# A minibinder across the strands and loops of a TNFR-Cys domain

A histidine, set on a strand close to an arginine and a glutamate, marks one end of the binding site on a TNFR-Cys domain-containing protein from Myxococcota. From there the site runs across glycine-containing loops to a short strand of valines and isoleucine.

Target sequence: MMRRALGFVVGLLAASCAPHDGPCGNGTCVCPVDGSCDIPCAAPPCHLDCQEGSSCSGECANGDCTCRASASCTFACAAPPCHVNCEGDNPQCDGSCANGECACGPNSSCAFTCDAPPCHARCEAGSSCTLTCPSGANGDCNIVTCDTEVVICDDGLVNACGTPCP

Starting minibinder, 88 residues: MKKKIISKEKMKELEELNEKAKEKFGEERIEAKISARGNFYAGIEKYDYDTNSWSDYEDEPQEFDSFSEAIEFLKEELVELGVIEEEN

Predicted structure:
């Protein structure tokens, strides 16, 4: 019974996790487990779901980009708002966030760029996490969570948690 | 140019204020923020679920010469919002 309820999930998972070949449009686009993907955004909203172990690059737009555990990701922001979520153990998770949040999961290496403030980065334990802020704007670009100290680099243009100034 | 640092203790102080804001506001997501681009800029922000973005809650961020002054301002704002009790 519980296994059949979860087994019913076979159909649901297939429906909710369709592999995507080509540009993303009007929804969530998936790079499959251990896949290698480049997913540009043809028509917002574009949400990216880079499955475990994948090597994934692409564009978010009006949405979320997720780098699942152990995946390596590079996300651009085609249209704000853009949120980046790096789940953890990511060898590299780089992304542009805008009017939103960037999260660097445990033991991950993340380099975030703020394309349009406000931008708030969360740097989990053991992460090596940087946030690059726009050159002309003051305020609204910061690291909100850091288990160590936040180093303010280059007069606040770069904020670093768990790593020295680049 | 001198390296600026926001210590672990200062980061924790701000995180604790935001834990209390989360207890008060729950799903509304109203949070206190400090940015250190040039000087310190502090303000209260609200997450808008319709646009999936953060924006200023009522007022623009205010500028301070130090993190300590910025966080004292945020405490005053959070007292006004009923998140924390006034300190003597």
């Amino acid at each position: 019974m519980m296994r059949r309820a979860l087994g019913f999930v076979v159909g649901l998972l297939a429906a909710s996790c369709a592999p995507h070949d080509g540009p993303c449009g009007n929804g969530t686009c998936v790079c499959p487990v251990d896949g290698s993907c480049d997913i540009p955004c043809a028509a917002p909203p574009c949400h990216l779901d880079c499955q475990e172990g994948s090597s994934c690059s692409g564009e978010c737009a009006n949405g979320d980009c997720t780098c699942r555990a152990s995946a390596s990701c590079t996300f651009a922001c085609a249209a704000p708002p853009c949120h980046v979520n790096c789940e953890g153990d990511n060898p590299q998770c780089d992304g542009s966030c805008a009017n939103g949040e960037c999260a660097c999961g445990p033991n991950s290496s993340c380099a975030f760029t703020c394309d349009a403030p406000p931008c708030h980065a969360r740097c989990e334990a053991g992460s090596s996490c940087t946030l690059t802020c726009p050159s002309g704007a003051n305020g609204d670009c910061n690291i909100v969570t850091c288990d160590t100290e936040v180093v303010i680099c280059d007069d606040g243009l770069v904020n670093a948690c768990g790593t020295p100034c680049p | 140019m001198k390296k600026k640092i926001i210590s672990k203790e200062k980061m924790k102080e701000l995180e604790e204020l935001n834990e209390k804001a989360k207890e008060k506001f729950g799903e509304e997501r109203i949070e206190a923020k400090i940015s250190a681009r040039g000087n310190f800029y502090a303000g209260i922000e609200k997450y808008d679920y319709d646009t999936n973005s953060w924006s200023d809650y009522e007022d623009e961020p205010q500028e301070f010469d130090s993190f300590s002054e910025a966080i004292e301002f945020l405490k005053e704002e959070l007292v006004e919002l009923g998140v924390i009790e006034e300190e003597n």

All structures are computed, and effects on binding are judged by a model's score for the interface rather than by experiment. Each candidate is built on the running best and compared with it. Below, residues numbered above 80 belong to the target and the others to the binder.

## The paired strands and the central loops

The first candidate, I to R at position 6 with W to Y at position 54, ranks far lower. In the starting design, I6 on the binder's first strand pairs its backbone with the target's V150 and rests against I152. W54, on the fourth strand, covers G100, E101, P118 and H120 and hydrogen-bonds to E101. The model cannot place the candidate reliably, so the two effects remain unresolved.

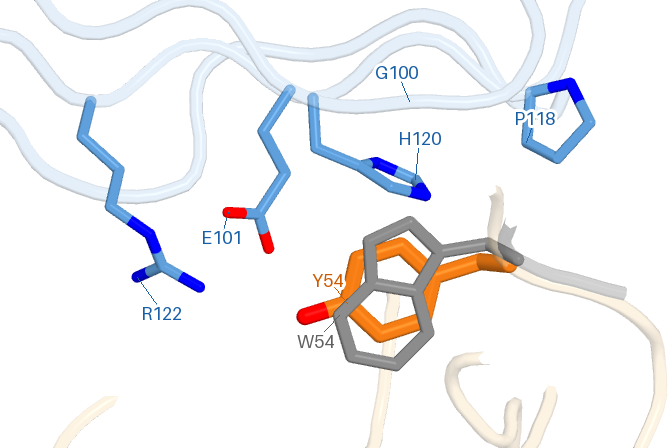
W to Y at position 54, overlaid on the earlier pose near E101, P118 and H120, with the old side chain gray, the new one orange and target residues blue. These views use one predicted model apiece and draw its polar contacts as dashes; the text counts only contacts that most of the models share.

With I to V at position 6 and I to R at position 34, predicted affinity decreases sharply. The shorter valine keeps the backbone bond but no longer reaches I152. On the second strand, R34 trades a backbone bond with N142 for one with C141 and extends to I152, G156 and N159. The binder shifts, perhaps to accommodate the arginine, and K33 leaves H120 and V144.

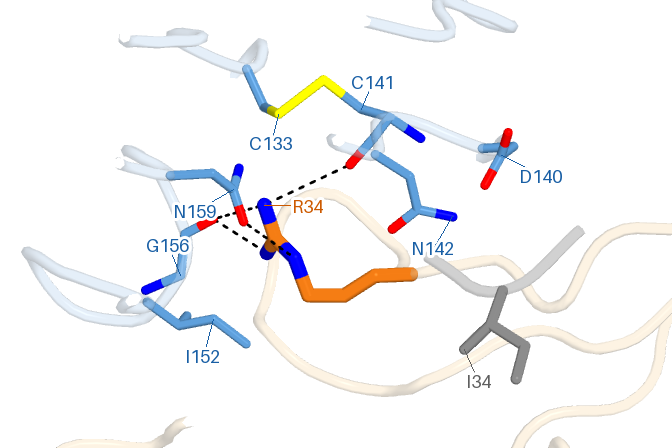
I to R at position 34 near C141, I152, G156 and N159, with the old binder overlaid on the new pose.

Changing K to E at position 8 and S to G at position 35 is far inferior by the score. In the first helix, E8 still meets T148, but also lies against the like-charged D147. On the second strand, glycine gives up the serine's hydrogen bonds to the backbone of D140 and C141. Either change could be costly.

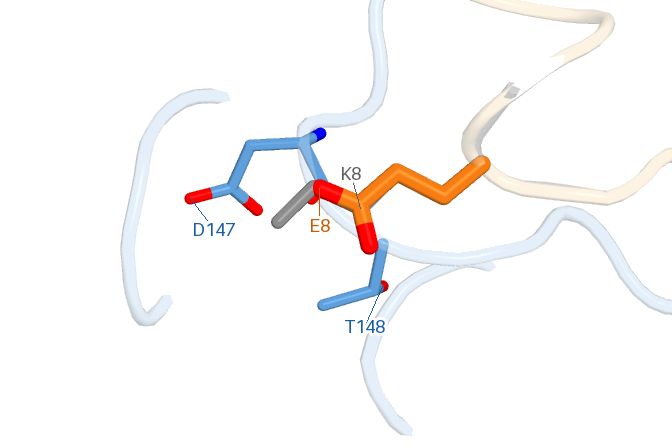
K to E at position 8, beside D147 and T148.

I to E at position 5, together with R to P at position 37, ranks much lower. A first-strand contact with E149 becomes a meeting of negative charges. Proline only grazes the target where the loop residue R37 had bonded to the S135 backbone and lain against N138, G156 and L157.

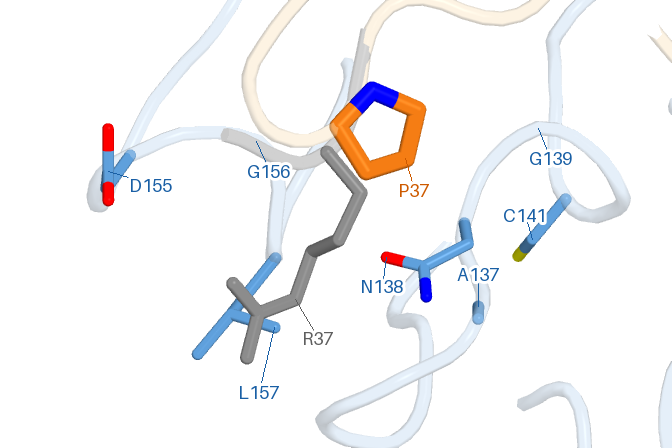
R to P at position 37, among N138, G139, G156 and L157.

## The helix and its neighbouring contacts

Predicted affinity increases with M to I at position 1 and E to M at position 15. The terminal residue largely loses its contact with D154. In the helix, methionine replaces the glutamate's hydrogen bond to the C146 backbone with packing against T145 and C146. A long, uncharged side chain plausibly suits this spot beside the acidic D147, although neither mutation is tested alone. Both enter the running best.

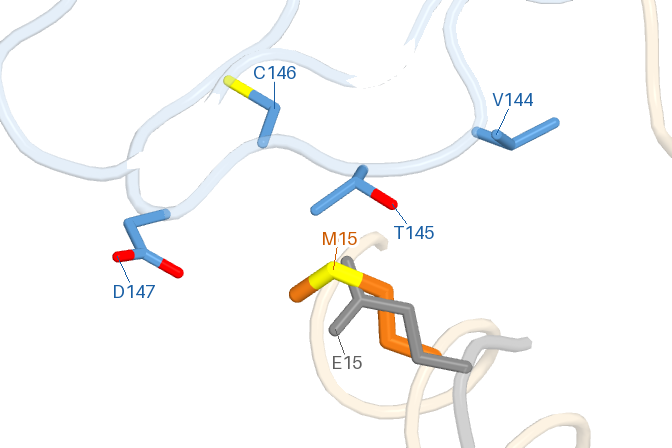
E to M at position 15, next to T145, C146 and D147.

The pairing of K to R at position 8 with M to T at position 15 ranks lower. R8 adds a hydrogen bond to the D147 backbone, but the short threonine scarcely reaches V144 and T145. The lost methionine packing may outweigh the new bond.

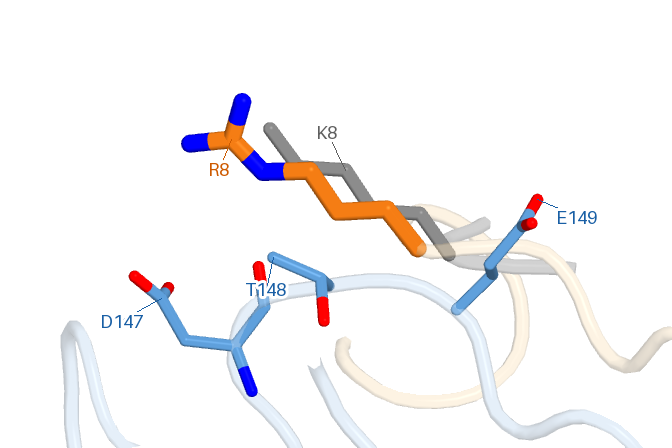
K to R at position 8, alongside D147, T148 and E149.

K to Y at position 33 and R to W at position 37 bring a large decrease in predicted affinity. In the running best, the second-strand K33 lies on H120 and V144, while R37 bonds to the backbone of P134, S135 and D155. Rigid aromatic rings may fit poorly in place of these flexible chains, but no dependable pose emerges to show it.

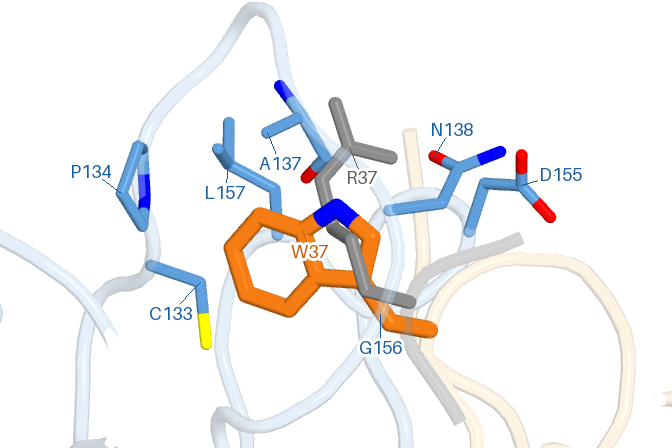
R to W at position 37, overlaid on the earlier pose near P134, N138, G156 and L157.

A candidate carrying G to Y at position 38 and W to K at position 54 is far inferior by the score. The loop residue G38 had made a backbone bond with D155, where a large ring may not fit. Lysine could pair with E101 but lacks the tryptophan's flat surface for P118 and H120. The binding mode is uncertain, so both explanations are conjectural.

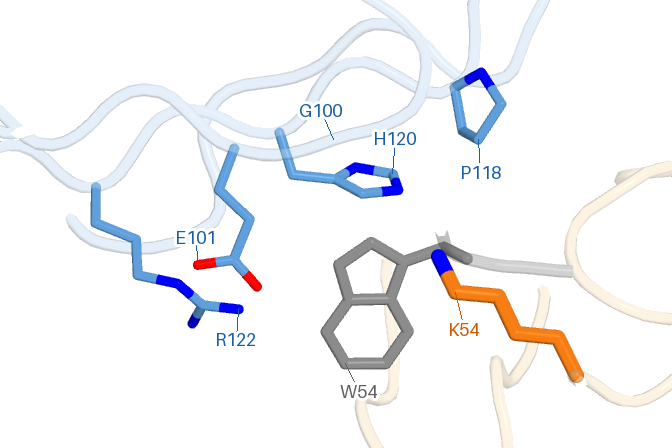
W to K at position 54, overlaid on the earlier pose near E101, P118 and H120.

Combining I to H at position 6 with S to G at position 35 ranks far lower. The mutations put a polar ring at the hydrophobic I152 contact and remove a serine that nestles against the target from G139 to N142. The model finds no convincing arrangement for the complex.

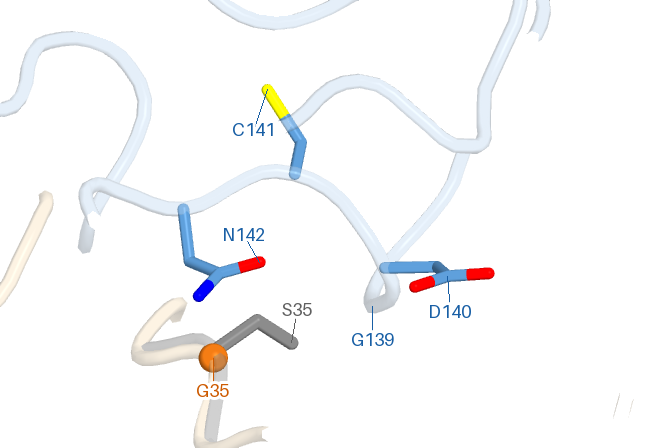
S to G at position 35, overlaid on the earlier pose beside G139, D140, C141 and N142.

For I to L at position 5 and M to I at position 15, predicted affinity decreases greatly. Both preserve hydrophobic character, at the contacts with E149 and with T145 and C146 respectively, yet the placement becomes unreliable. Isoleucine, like threonine, branches close to the backbone and may lack the reach of M15.

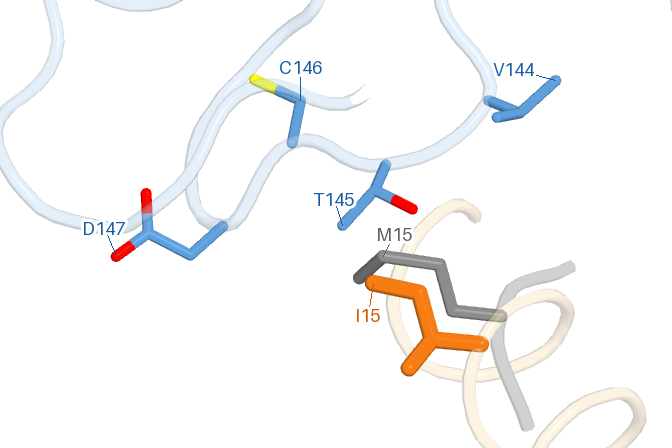
M to I at position 15, near V144, T145 and C146.

S to R at position 7 with G to A at position 38 also ranks much lower. S7, in the loop before the helix, had only brushed E149, and G38 had bonded to the D155 backbone. No trustworthy pose results. Since alanine and tyrosine both appear in such candidates, position 38 may need glycine's flexibility.

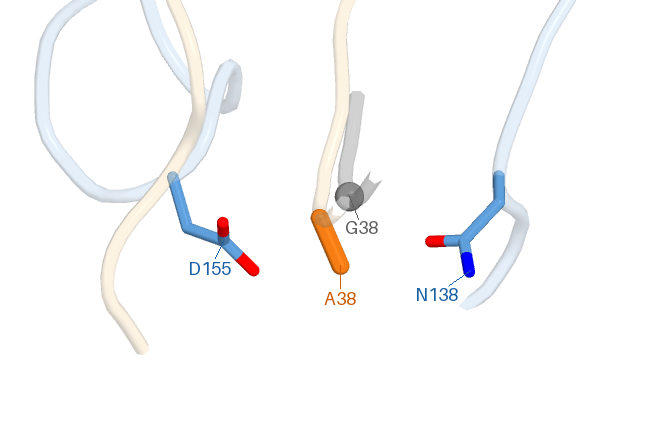
G to A at position 38, overlaid on the earlier pose near N138 and D155.

The candidate with M to L at position 11 and W to Y at position 54 is far inferior by the score. In the helix, L11 keeps the methionine's contact with V150 and adds C146, while M15 loses T145 and C146. Y54 retains the tryptophan's partners, including the E101 hydrogen bond. Displaced helix packing or the smaller ring could contribute, but the contacts do not explain so large a drop.

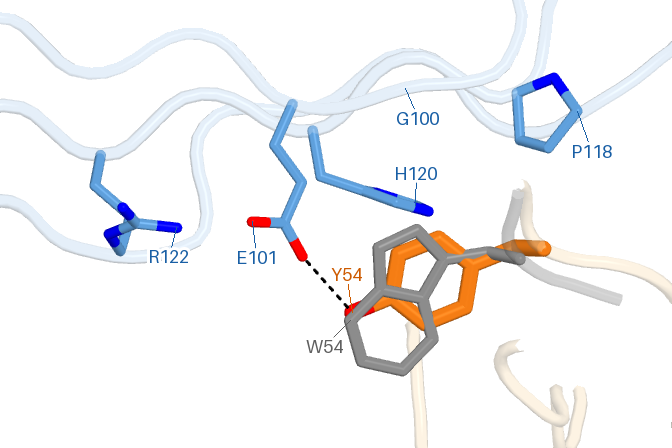
W to Y at position 54, against E101, P118 and H120.

Predicted affinity decreases with M to Q at position 11 and R to Q at position 37. Q11 exchanges packing on V150 for hydrogen bonds to the backbone of C146 and T148, and M15 again loses its contacts. Q37 bonds to the backbone of P134, G136 and A137 but leaves N138 and L157. The new polar contacts apparently do not repay the lost packing.

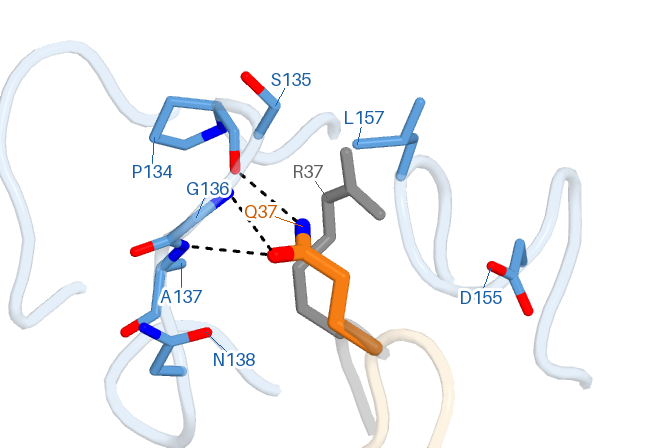
R to Q at position 37, near P134, G136, A137 and L157.

## The histidine patch and the flanks of the site

E to L at position 31 and E to D at position 45 together rank higher. On the second strand, leucine gives up a salt bridge with R122 and packs against the target's H120 and V144. On the third, the shorter D45 keeps the H120 hydrogen bond and adds packing on P118 and H120, though it remains near the like-charged D140. K33 moves from H120 into a salt bridge with D140, and R29 loses its bridge to E101. Closer packing around the histidine probably helps, and both mutations are carried forward.

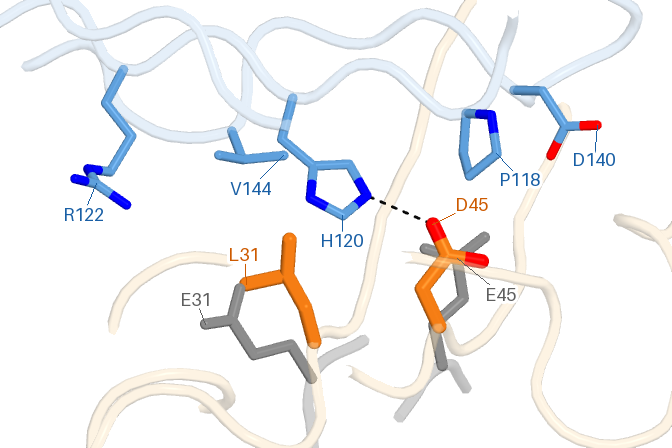
E to L at position 31 and E to D at position 45, around P118, H120, R122, D140 and V144.

Introducing M to Y at position 11 and R to H at position 37 is far inferior by the score. Y11 spreads from the methionine's V144 and V150 contacts to I143, T145 and C146, adding hydrogen bonds to the target backbone. H37 touches N138 and G156 but loses L157 and the P134 bond. Extra helix contacts thus do not ensure a better rank, and the arginine's reach may matter more.

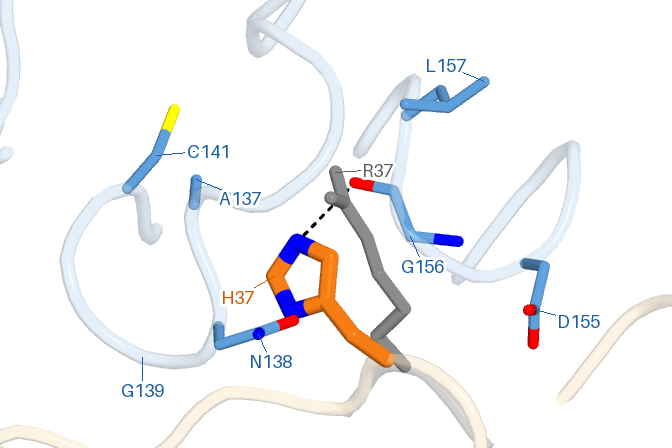
R to H at position 37, near N138, G156 and L157.

With E to F at position 28 and D to Q at position 45, the candidate ranks far lower. Phenylalanine cannot form the salt bridge that the loop residue E28 makes with R122, and glutamine lengthens the side chain fitted against P118 and H120. The predicted complex is too uncertain to separate these effects.

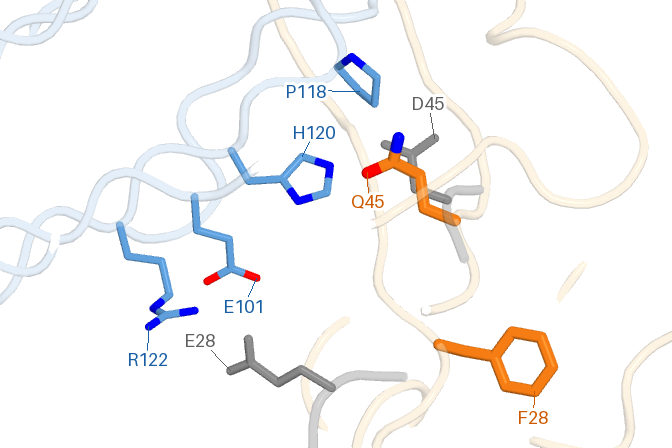
D to Q at position 45 and E to F at position 28, overlaid on the earlier pose near P118, H120 and R122.

I to Y at position 6 and S to G at position 55 cause a steep decrease in predicted affinity, and the model settles on no clear pose. S55, on the fourth strand, had hardly touched P118, though glycine may loosen that strand. Tyrosine, like the other replacements for I6, may match I152 less well than isoleucine does.

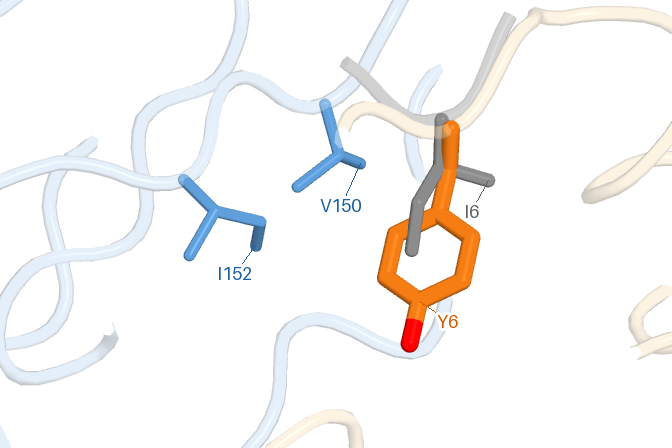
I to Y at position 6, beside V150 and I152.

I to K at position 5 with Y to H at position 41 leaves predicted affinity essentially unchanged. K5 gains a salt bridge with E149 but loses V151, possibly an even exchange. On the third strand, H41 meets N138 and G139 as the tyrosine did. The running best is retained.

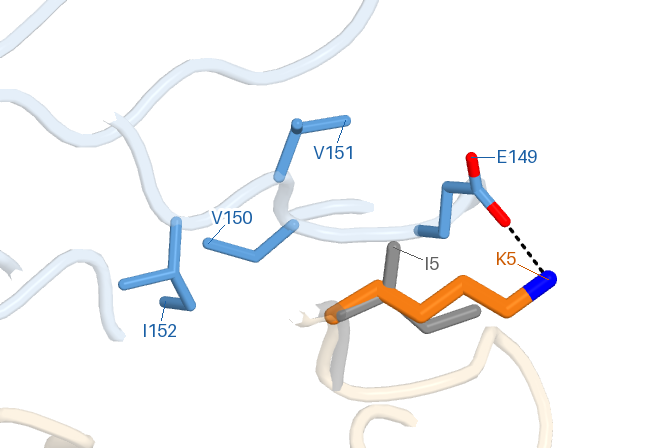
I to K at position 5, next to E149 and V151.

## The interface as a whole

The best design carries M to I at position 1, E to M at position 15, E to L at position 31 and E to D at position 45. It ranks far higher than the starting design, and its interface is predicted with confidence.

Final sequence: IKKKIISKEKMKELMELNEKAKEKFGEERILAKISARGNFYAGIDKYDYDTNSWSDYEDEPQEFDSFSEAIEFLKEELVELGVIEEEN

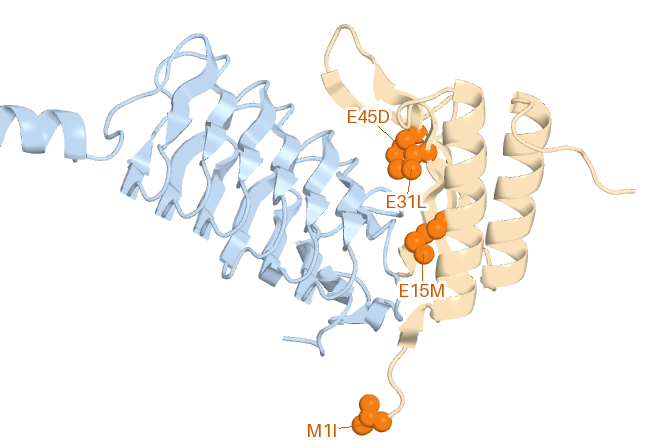
The final complex, with the target pale blue, the binder pale orange and side chains that differ from the start as orange spheres.

The predictions favor a binder that pairs backbones with the target's V150 and I152 through positions 6 and 4, with isoleucine at 6. Around H120, they favor leucine at 31, a short aspartate at 45 and tryptophan at 54, with E28 facing R122 and K33 facing D140. Methionines at 11 and 15 supply flexible packing on V144, T145, C146 and V150. The central loops appear best served by the hydroxyl of S35, the long reach of R37 and glycine at 38. Position 5 seems to accept lysine, and position 41 histidine.

Because mutations come in pairs, these individual preferences are inferences. The predictions argue against new acidic residues facing D147 or E149, arginine at 34, branched residues at 15, and replacing I6, M11, S35, R37, G38 or W54, even where the substitute adds contacts.